The target is a histidine phosphatase family protein from Georgenia, or possibly one domain of it.

Target sequence: MARTLVLVRHAKAEPEGDLGDAMRPLAAKGRTQAGALGERIDAVTGAVDVALVSGALRTTETFKLLTQGLTVREHEIREELYQAGPRQVLAMLQEIDPRTSTVLVVGHEPTMSGLASLLHDTRDDLAQQVSLGVPTASACVLDLSTPWAELDRSTAHLTRLVRVAD

Starting minibinder sequence: SAYREFRELLPELPPRYRAYFFRRYGPLARALERAIREGSGANAEEIFARYQELRRAYREGKISADELDEELEELFQEFLRQQ

Structure prediction before any mutation:
């Protein structure tokens, strides 16, 4: 059974205003980027079975706009993703129903690139690029060689960094 | 110097950001410092002034480390395009 993980860094957001960092909305540029990113993810993975989305406004808005071009069957808002490190996100992924094929996460740096680097099984140019961090409105795509419960360091393969050109 | 000011920022970041910022922006801060010193690269001093504004905003609590990362990414992409 093929299993795919998509790790999305939210799109460009507005500066922090009176309502605090968690309530920063997407900037106009970010809204355009998120809309375009959905189609590009779809071209690589097809439909997504489950999405886990950080509770910050910028991540929920990114997710909403992604779905204009990407079919997502179910999603959960996970407040803990707002400040989760890579190992905490990994623990969430290890609990995914074993029948699930494609999972998407919308979260934050440095965790998205850190998790992609942790899971990747080789050293190559794409891995080095991602280890330096990823742009806003980009997605790391990984193919798993294991069930979700066995996902861990070096058990997946980073195949693509999907991004929207500036 | 641009690199020294960058290095002084690192311990002020939340711990989870420090290694990430160093890897992502350290080489770029060195490149910017060289461009300023050598008088090469259009607008290098303007890029540095904008970096200093972002650093001050972060130190004053006006932007988060996440927002600082977003802004520095764009700033250094602009710098690299001008090389």
């Amino acid at each position: 059974m093929a299993r795919t993980l998509v790790l999305v860094r939210h799109a460009k957001a507005e500066p922090e205003g009176d309502l605090g960092d968690a309530m920063r909305p997407l900037a106009a540029k970010g809204r355009t980027q998120a809309g375009a990113l959905g189609e590009r993810i779809d071209a690589v993975t097809g439909a997504v079975d489950v999405a886990l989305v950080s509770g910050a406004l910028r991540t929920t808005e990114t997710f909403k706009l992604l779905t204009q071009g990407l079919t997502v069957r179910e999603h959960e808002i996970r407040e803990e993703l707002y400040q989760a490190g890579p190992r905490q996100v990994l623990a969430m992924l290890q609990e995914i129903d074993p029948r699930t094929s494609t999972v998407l996460v919308v979260g934050h740096e440095p965790t998205m690139s850190g998790l992609a680097s942790l899971l990747h099984d080789t050293r190559d140019d794409l891995a080095q690029q991602v280890s330096l961090g990823v742009p806003t409105a980009s997605a790391c795509v990984l193919d798993l060689s294991t069930p979700w419960a066995e996902l861990d360091r070096s058990t997946a393969h980073l195949t693509r960094l999907v991004r929207v050109a500036d | 110097s641009a690199y020294r000011e960058f290095r002084e920022l690192l311990p002020e970041l939340p711990p989870r950001y420090r290694a990430y910022f160093f890897r992502r922006y350290g080489p770029l801060a060195r490149a910017l410092e060289r461009a300023i010193r050598e008088g090469s690269g259009a607008n290098a001093e303007e890029i540095f002034a904008r970096y200093q504004e972002l650093r001050r905003a972060y130190r004053e609590g006006k932007i988060s480390a996440d927002e600082l990362d977003e802004e520095l990414e764009e700033l250094f992409q602009e710098f690299l395009r001008q090389q």

Every structure and every outcome that follows comes from computation, and none has been measured in an experiment.

## Variant 1: E70N

We begin in the binder's fourth helix with E70N, which is predicted to be neutral. The original glutamate forms salt bridges with the target's K12 and R24, hydrogen bonds to the backbone of A13, and rests against T136. Asparagine is shorter and uncharged, and it trades all of that for a hydrogen bond to target R87.

The binder also sits differently on the target in this model, so we are comparing two arrangements, and the tie says little about what the glutamate contributes in the original one. The starting sequence remains our working design.

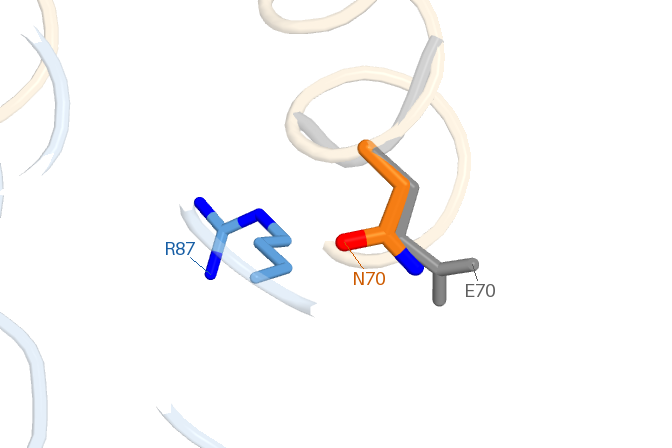
E70N near target R87, with the old binder laid onto the new pose, the old side chain in gray, the new one in orange and the target in blue. The close-ups each come from a single predicted structure, whose polar contacts are dashed; a bond that most other predictions lack is treated as absent in the text.

## Variant 2: R23K

R23K, in the second helix, makes no appreciable difference to the calculation. The arginine donates a hydrogen bond to the backbone of target S131, whereas lysine keeps the positive charge but only grazes S131 and L132. Since the bond disappears at no evident cost, we can infer that it contributes little. The working design keeps its arginine.

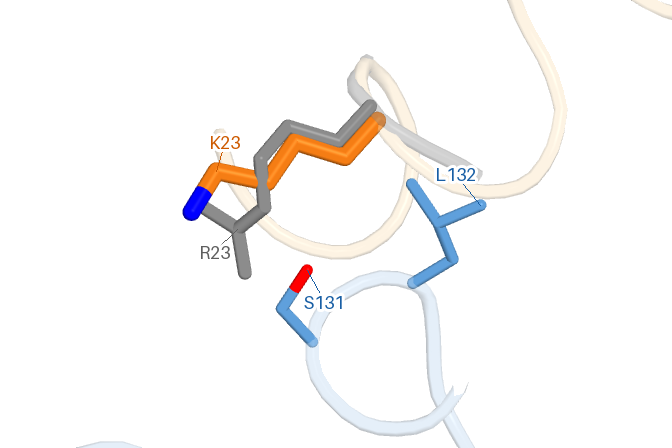
R23K with target residues S131 and L132.

## Variant 3: E74D

E74D, in the fourth helix, is favored by the calculation. Glutamate here lies against target K12 and forms salt bridges with both K12 and K29. Aspartate, shorter by a methylene group, gives up the packing but keeps the salt bridges.

No new contact accounts for the gain. One possibility is that a shorter acid, with less flexibility to lose, pairs with these lysines at a lower cost. E74D goes into the working design.

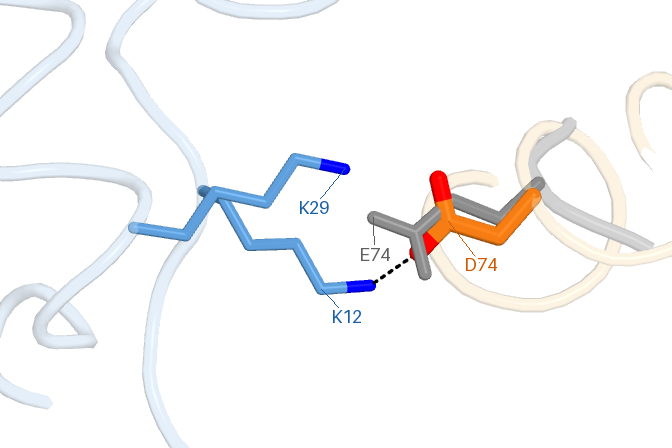
E74D with target residues K12 and K29.

## Variant 4: E70Q

Back at position 70, E70Q is expected to hurt. In the working design, the glutamate hydrogen bonds to the backbone of target A13, pairs with target R24 and touches T136. Glutamine has nearly the same shape but no charge, and with it the binder cannot be placed reliably on the target.

The loss of the salt bridge may matter in this particular sequence. But asparagine removed the charge too and came out even, so we should not conclude that the position demands an acid. We keep E70.

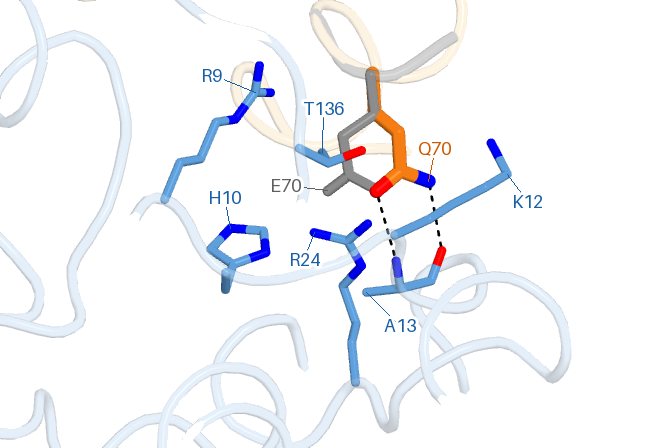
E70Q with target residues R9, H10, K12, A13, R24 and T136.

## Variant 5: Y17R

Y17R, in the second helix, is predicted to be strongly deleterious. The tyrosine lies against target P110, and an aromatic ring is a natural partner for the nonpolar ring of a proline. Arginine puts a flexible, charged chain in its place, and the model no longer settles on a convincing complex. The likely reading is that this ring contact helps seat the helix. Tyrosine stays.

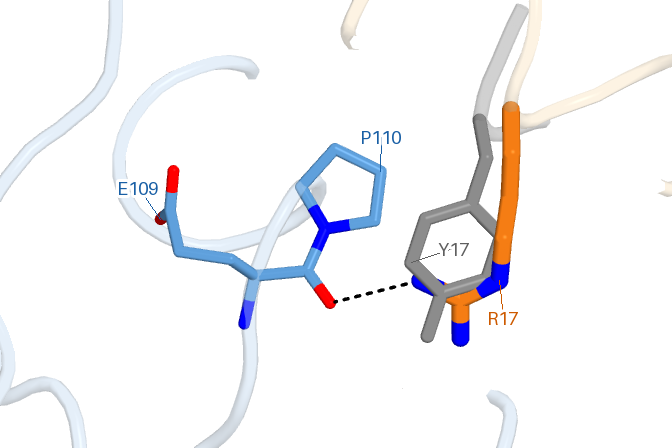
Y17R with target residues E109 and P110.

## Variant 6: Y3R

The same substitution in the first helix, Y3R, is predicted to be neutral. Neither the tyrosine nor the arginine makes any lasting contact with the target. Set beside the previous variant, this shows how much the cost of a mutation depends on where it sits. The working design is unchanged.

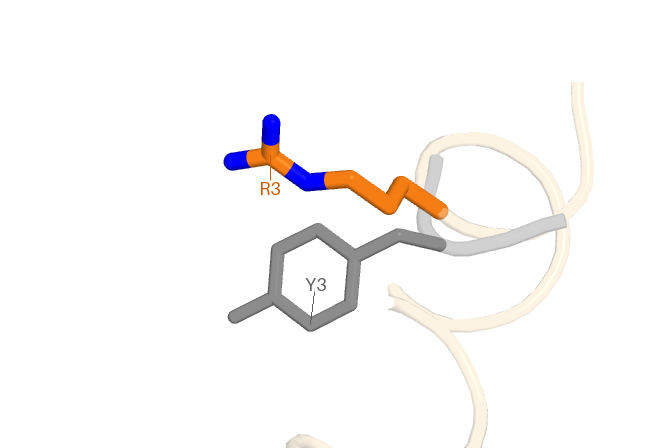
Y3R, with no target residue close enough to be drawn.

## Variant 7: R16K+E71M

R16K+E71M, which alters the second and fourth helices together, underperforms in silico. Beforehand, binder R16 only brushes target P110, while E71 forms a salt bridge with target K12. Afterward, the placement of the binder is too uncertain for us to read new contacts.

Lysine preserves the charge at position 16, whereas methionine cannot form the ion pair at 71, which makes E71M the more obvious suspect on chemical grounds. The two arrive together, though, so we cannot assign the blame. Neither is kept.

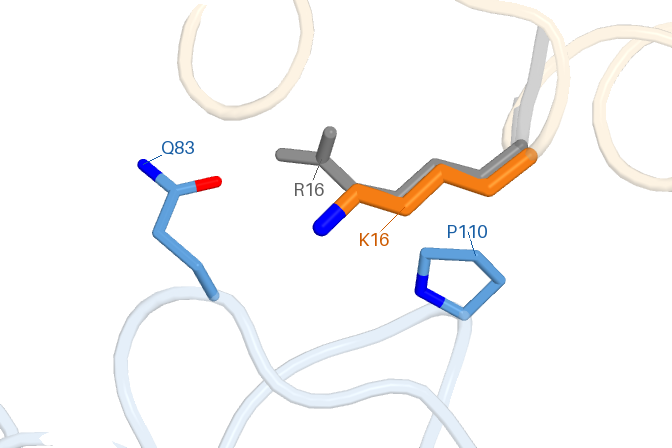
The R16K mutation with target residues Q83 and P110.

## Variant 8: E67Y

E67Y, in the fourth helix, is strongly favored by the calculation. The glutamate lies against the target's P15 and R24, forms a salt bridge with that arginine, and hydrogen bonds to the backbone of target E16. Tyrosine gives up those polar interactions and instead lies across E14, P15 and R24.

So a salt bridge is not always the best use of a position. A broad ring can cover a proline and the hydrocarbon portions of long charged side chains, and that probably suits this patch better. It also removes a negative charge from the neighborhood of the target's E14 and E16. The working design now carries E67Y along with E74D.

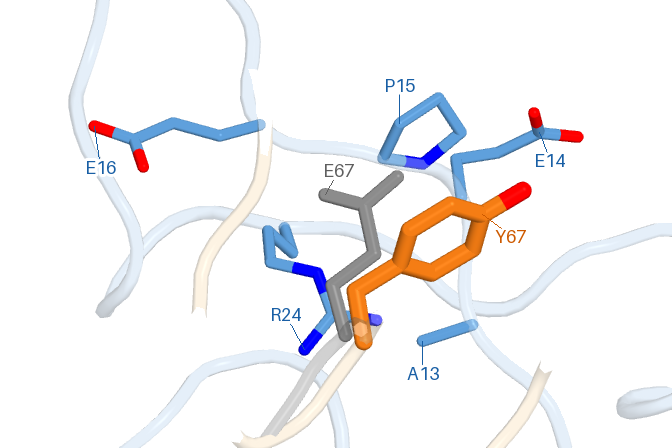
E67Y with target residues A13, E14, P15, E16 and R24.

## Variant 9: D74Y

Two turns along the same helix, D74Y is disfavored by the calculation. The aspartate in the working design forms a salt bridge with target K12. Tyrosine loses it and makes only glancing contact with the target's K29 and D166. Binder E70 picks up a salt bridge to K12, but that evidently does not make up the difference. It seems that the ring finds little surface to cover here, and that a small acid is more useful. We keep D74.

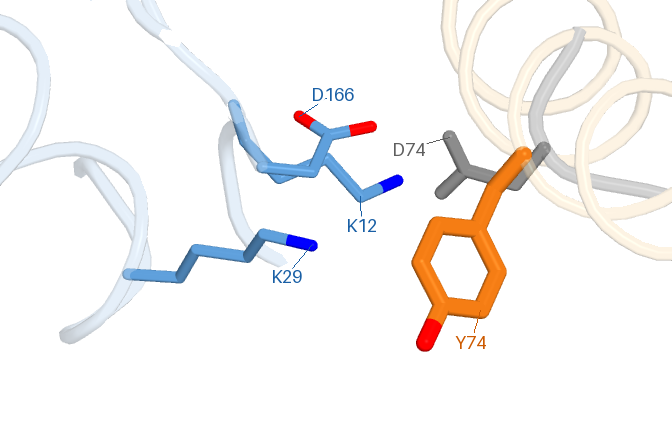
D74Y with target residues K12, K29 and D166.

## Variant 10: A2P

A2P leaves the prediction essentially where it was. The position is at the very start of the first helix, and neither residue engages the target. Proline disrupts the middle of a helix but is often accommodated in its first turn, which may explain the tolerance. The mutation is not carried forward.

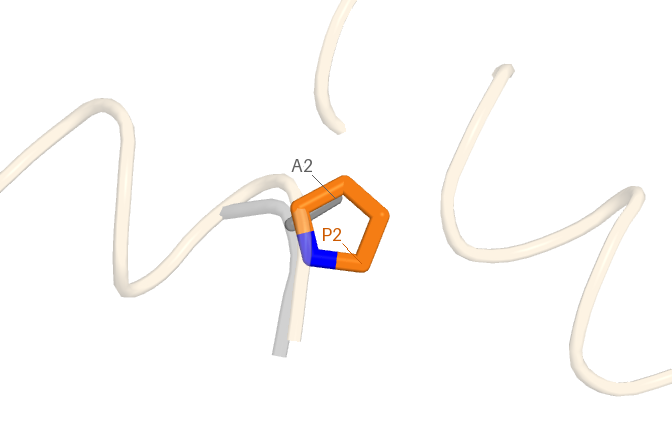
A2P, with no target residue near enough to be shown.

## Variant 11: R23N

Returning to the second helix, we find that R23N is predicted to be neutral. Arginine's hydrogen bond to the backbone of target S131 is lost, and the short asparagine only skims L132. This time the positive charge has gone as well. Taken with the lysine result, that suggests the interface depends little on either the length or the charge of this side chain. The working design retains R23.

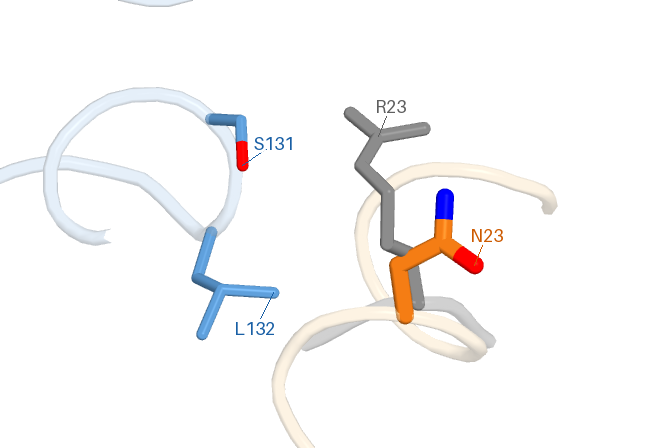
R23N with target residues S131 and L132.

## Variant 12: E73L

E73L, in the fourth helix, is expected to hurt badly. The glutamate both forms a salt bridge with target R9 and rests against P135. Leucine keeps the contact with the proline but has nothing to offer the arginine. Elsewhere, binder R24 loses its hydrogen bond to the backbone of target G133.

Because the packing survives, the missing charge is the likeliest cause. Binder R24 also sits near target R9, and an acid here may help to offset the repulsion between them. E73 stays.

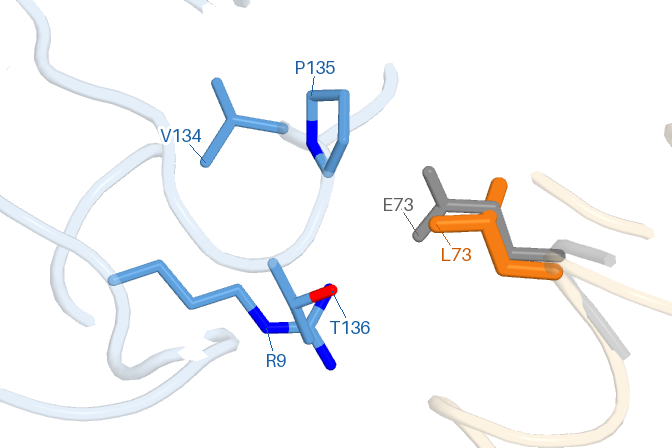
E73L with target residues R9, V134, P135 and T136.

## Variant 13: E73V

At the same position, E73V underperforms by a wide margin in silico. In place of the glutamate's contacts with target R9 and P135, we get no dependable binding arrangement at all. Valine is short, branched and poorly suited to helices, which could add to the damage. What it shares with leucine, however, is that it cannot pair with R9, and that is the simplest explanation for both results. Again we keep the glutamate.

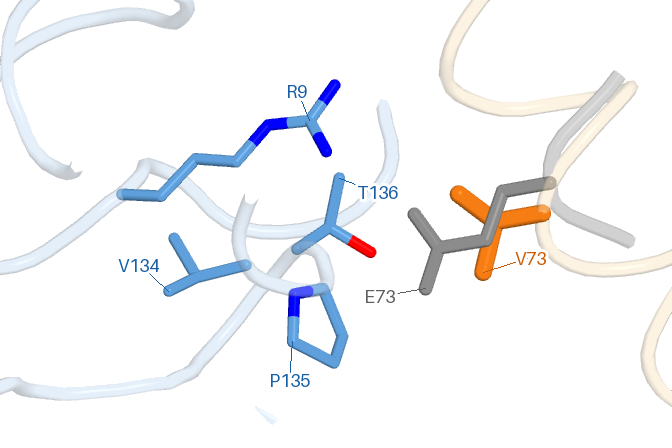
E73V with target residues R9, V134, P135 and T136.

## Variant 14: R24K+S64K

R24K+S64K comes out about even in the calculation. Binder R24, in the second helix, hydrogen bonds to the backbone of the target's L132 and G133 and lies against G133. Lysine loses those contacts while keeping a positive charge near target R9. In the loop before the fourth helix, S64 gives up a hydrogen bond to target D21, and the new lysine forms a salt bridge with target E16.

A gain at one site might be canceling a loss at the other, or both might be unimportant. We cannot tell from the pair, and neither mutation is adopted.

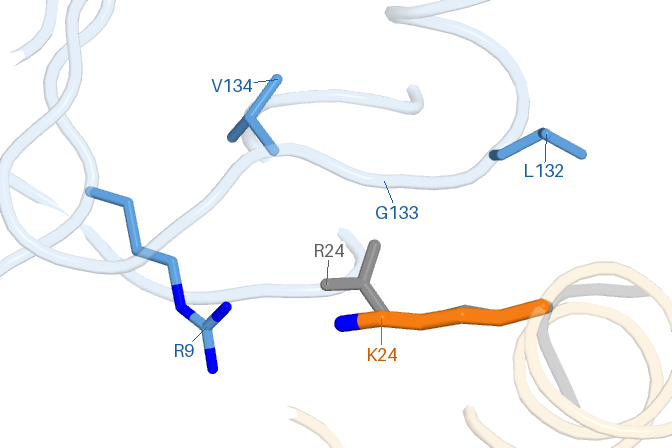
The R24K mutation with target residues R9, L132, G133 and V134.

## Variant 15: D69E

D69E, in the fourth helix, is strongly disfavored by the calculation. Aspartate forms a salt bridge with target R9, and so does glutamate, so the contacts do not explain the result. Perhaps the longer side chain fits poorly, or brings its charge too near target E109. Even a conservative substitution can be costly, and the working design keeps D69.

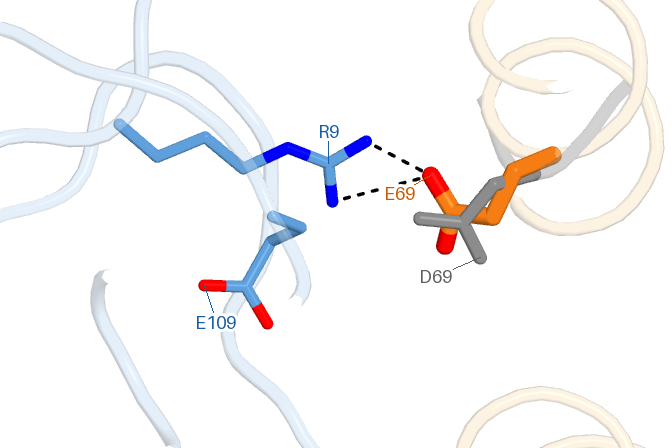
D69E with target residues R9 and E109.

## Variant 16: D69N+E70Q

D69N+E70Q, which turns neighboring acids into their amides, is predicted to be beneficial. Position 69 loses its salt bridge with target R9, and the asparagine only lightly touches R9 and E109. At position 70, glutamine keeps the contact with target K12 and the hydrogen bond to the backbone of A13, but loses the salt bridge with target R24 and the contact with T136. Elsewhere, binder R16 settles against target P110, binder R24 loses its hydrogen bond to G133, and E73 moves off P135.

These changes, mostly losses, offer no clear account of the gain. Possibly this acid-rich helix benefits from less crowding of negative charge. Recall that E70Q alone was disfavored, but that was before E67Y, so we cannot say whether the tyrosine, the asparagine or both make the difference. Both mutations enter the working design.

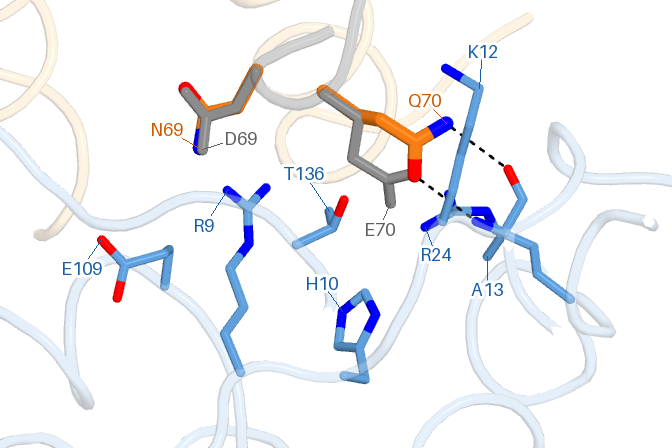
D69N+E70Q with target residues R9, H10, K12, A13, R24, E109 and T136.

## Variant 17: Q70Y+E71Y

Q70Y+E71Y is predicted to be highly deleterious. Q70 lies against target K12 and hydrogen bonds to the backbone of A13, while E71 forms a salt bridge with K12. With tyrosines at both positions, the calculation finds no trustworthy way to dock the binder. Adjacent bulky rings may crowd this target loop, and the ion pair is no longer possible, but we cannot separate the two mutations. Neither is kept.

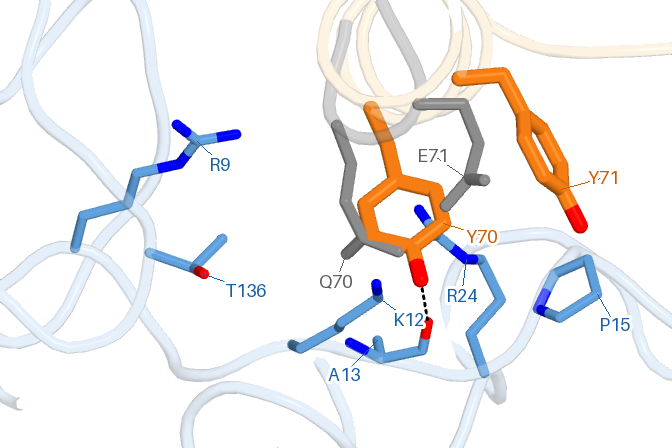
Q70Y+E71Y with target residues R9, K12, A13, P15, R24 and T136.

## What the predictions favor

The best design overall is variant 16, which carries E67Y+D69N+E70Q+E74D. It far outperforms the starting design in silico, and its interface is modelled with confidence.

Final sequence: SAYREFRELLPELPPRYRAYFFRRYGPLARALERAIREGSGANAEEIFARYQELRRAYREGKISADYLNQELEDLFQEFLRQQ

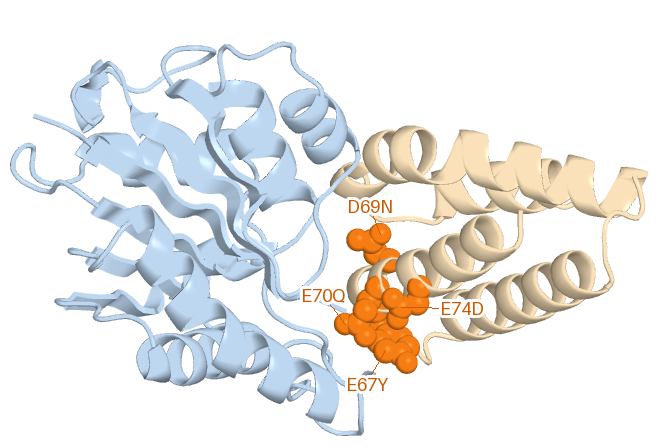
The final complex, with the target in pale blue, the binder in pale orange and the side chains that differ from the start as orange spheres.

The binder meets this target mainly through its second and fourth helices, and the predictions favor aromatic rings where those helices face the target's prolines. Y17 lies against target P110, and Y67 covers target E14, P15 and R24. Binder Y20 also contacts P110 and hydrogen bonds to target E109, although it was never varied.

The calculations also favor well-placed acids opposite the target's basic residues. The strongest case is glutamate at 73, facing R9, followed by aspartate at 74, facing K12. Binder E71 also pairs with K12, and both variants that replaced it fared worse, though each carried another mutation. D66 pairs with the target's R24 and R58 but is untested. At 69 and 70, asparagine and glutamine are favored as a pair, in the presence of Y67.

Positions 2, 3 and 23 appear tolerant, and 24 and 64 accept lysine together. The changes to avoid, on these predictions, are arginine at 17, glutamate at 69, a hydrophobic side chain at 73, and tyrosine at 74 or at 70 and 71 together.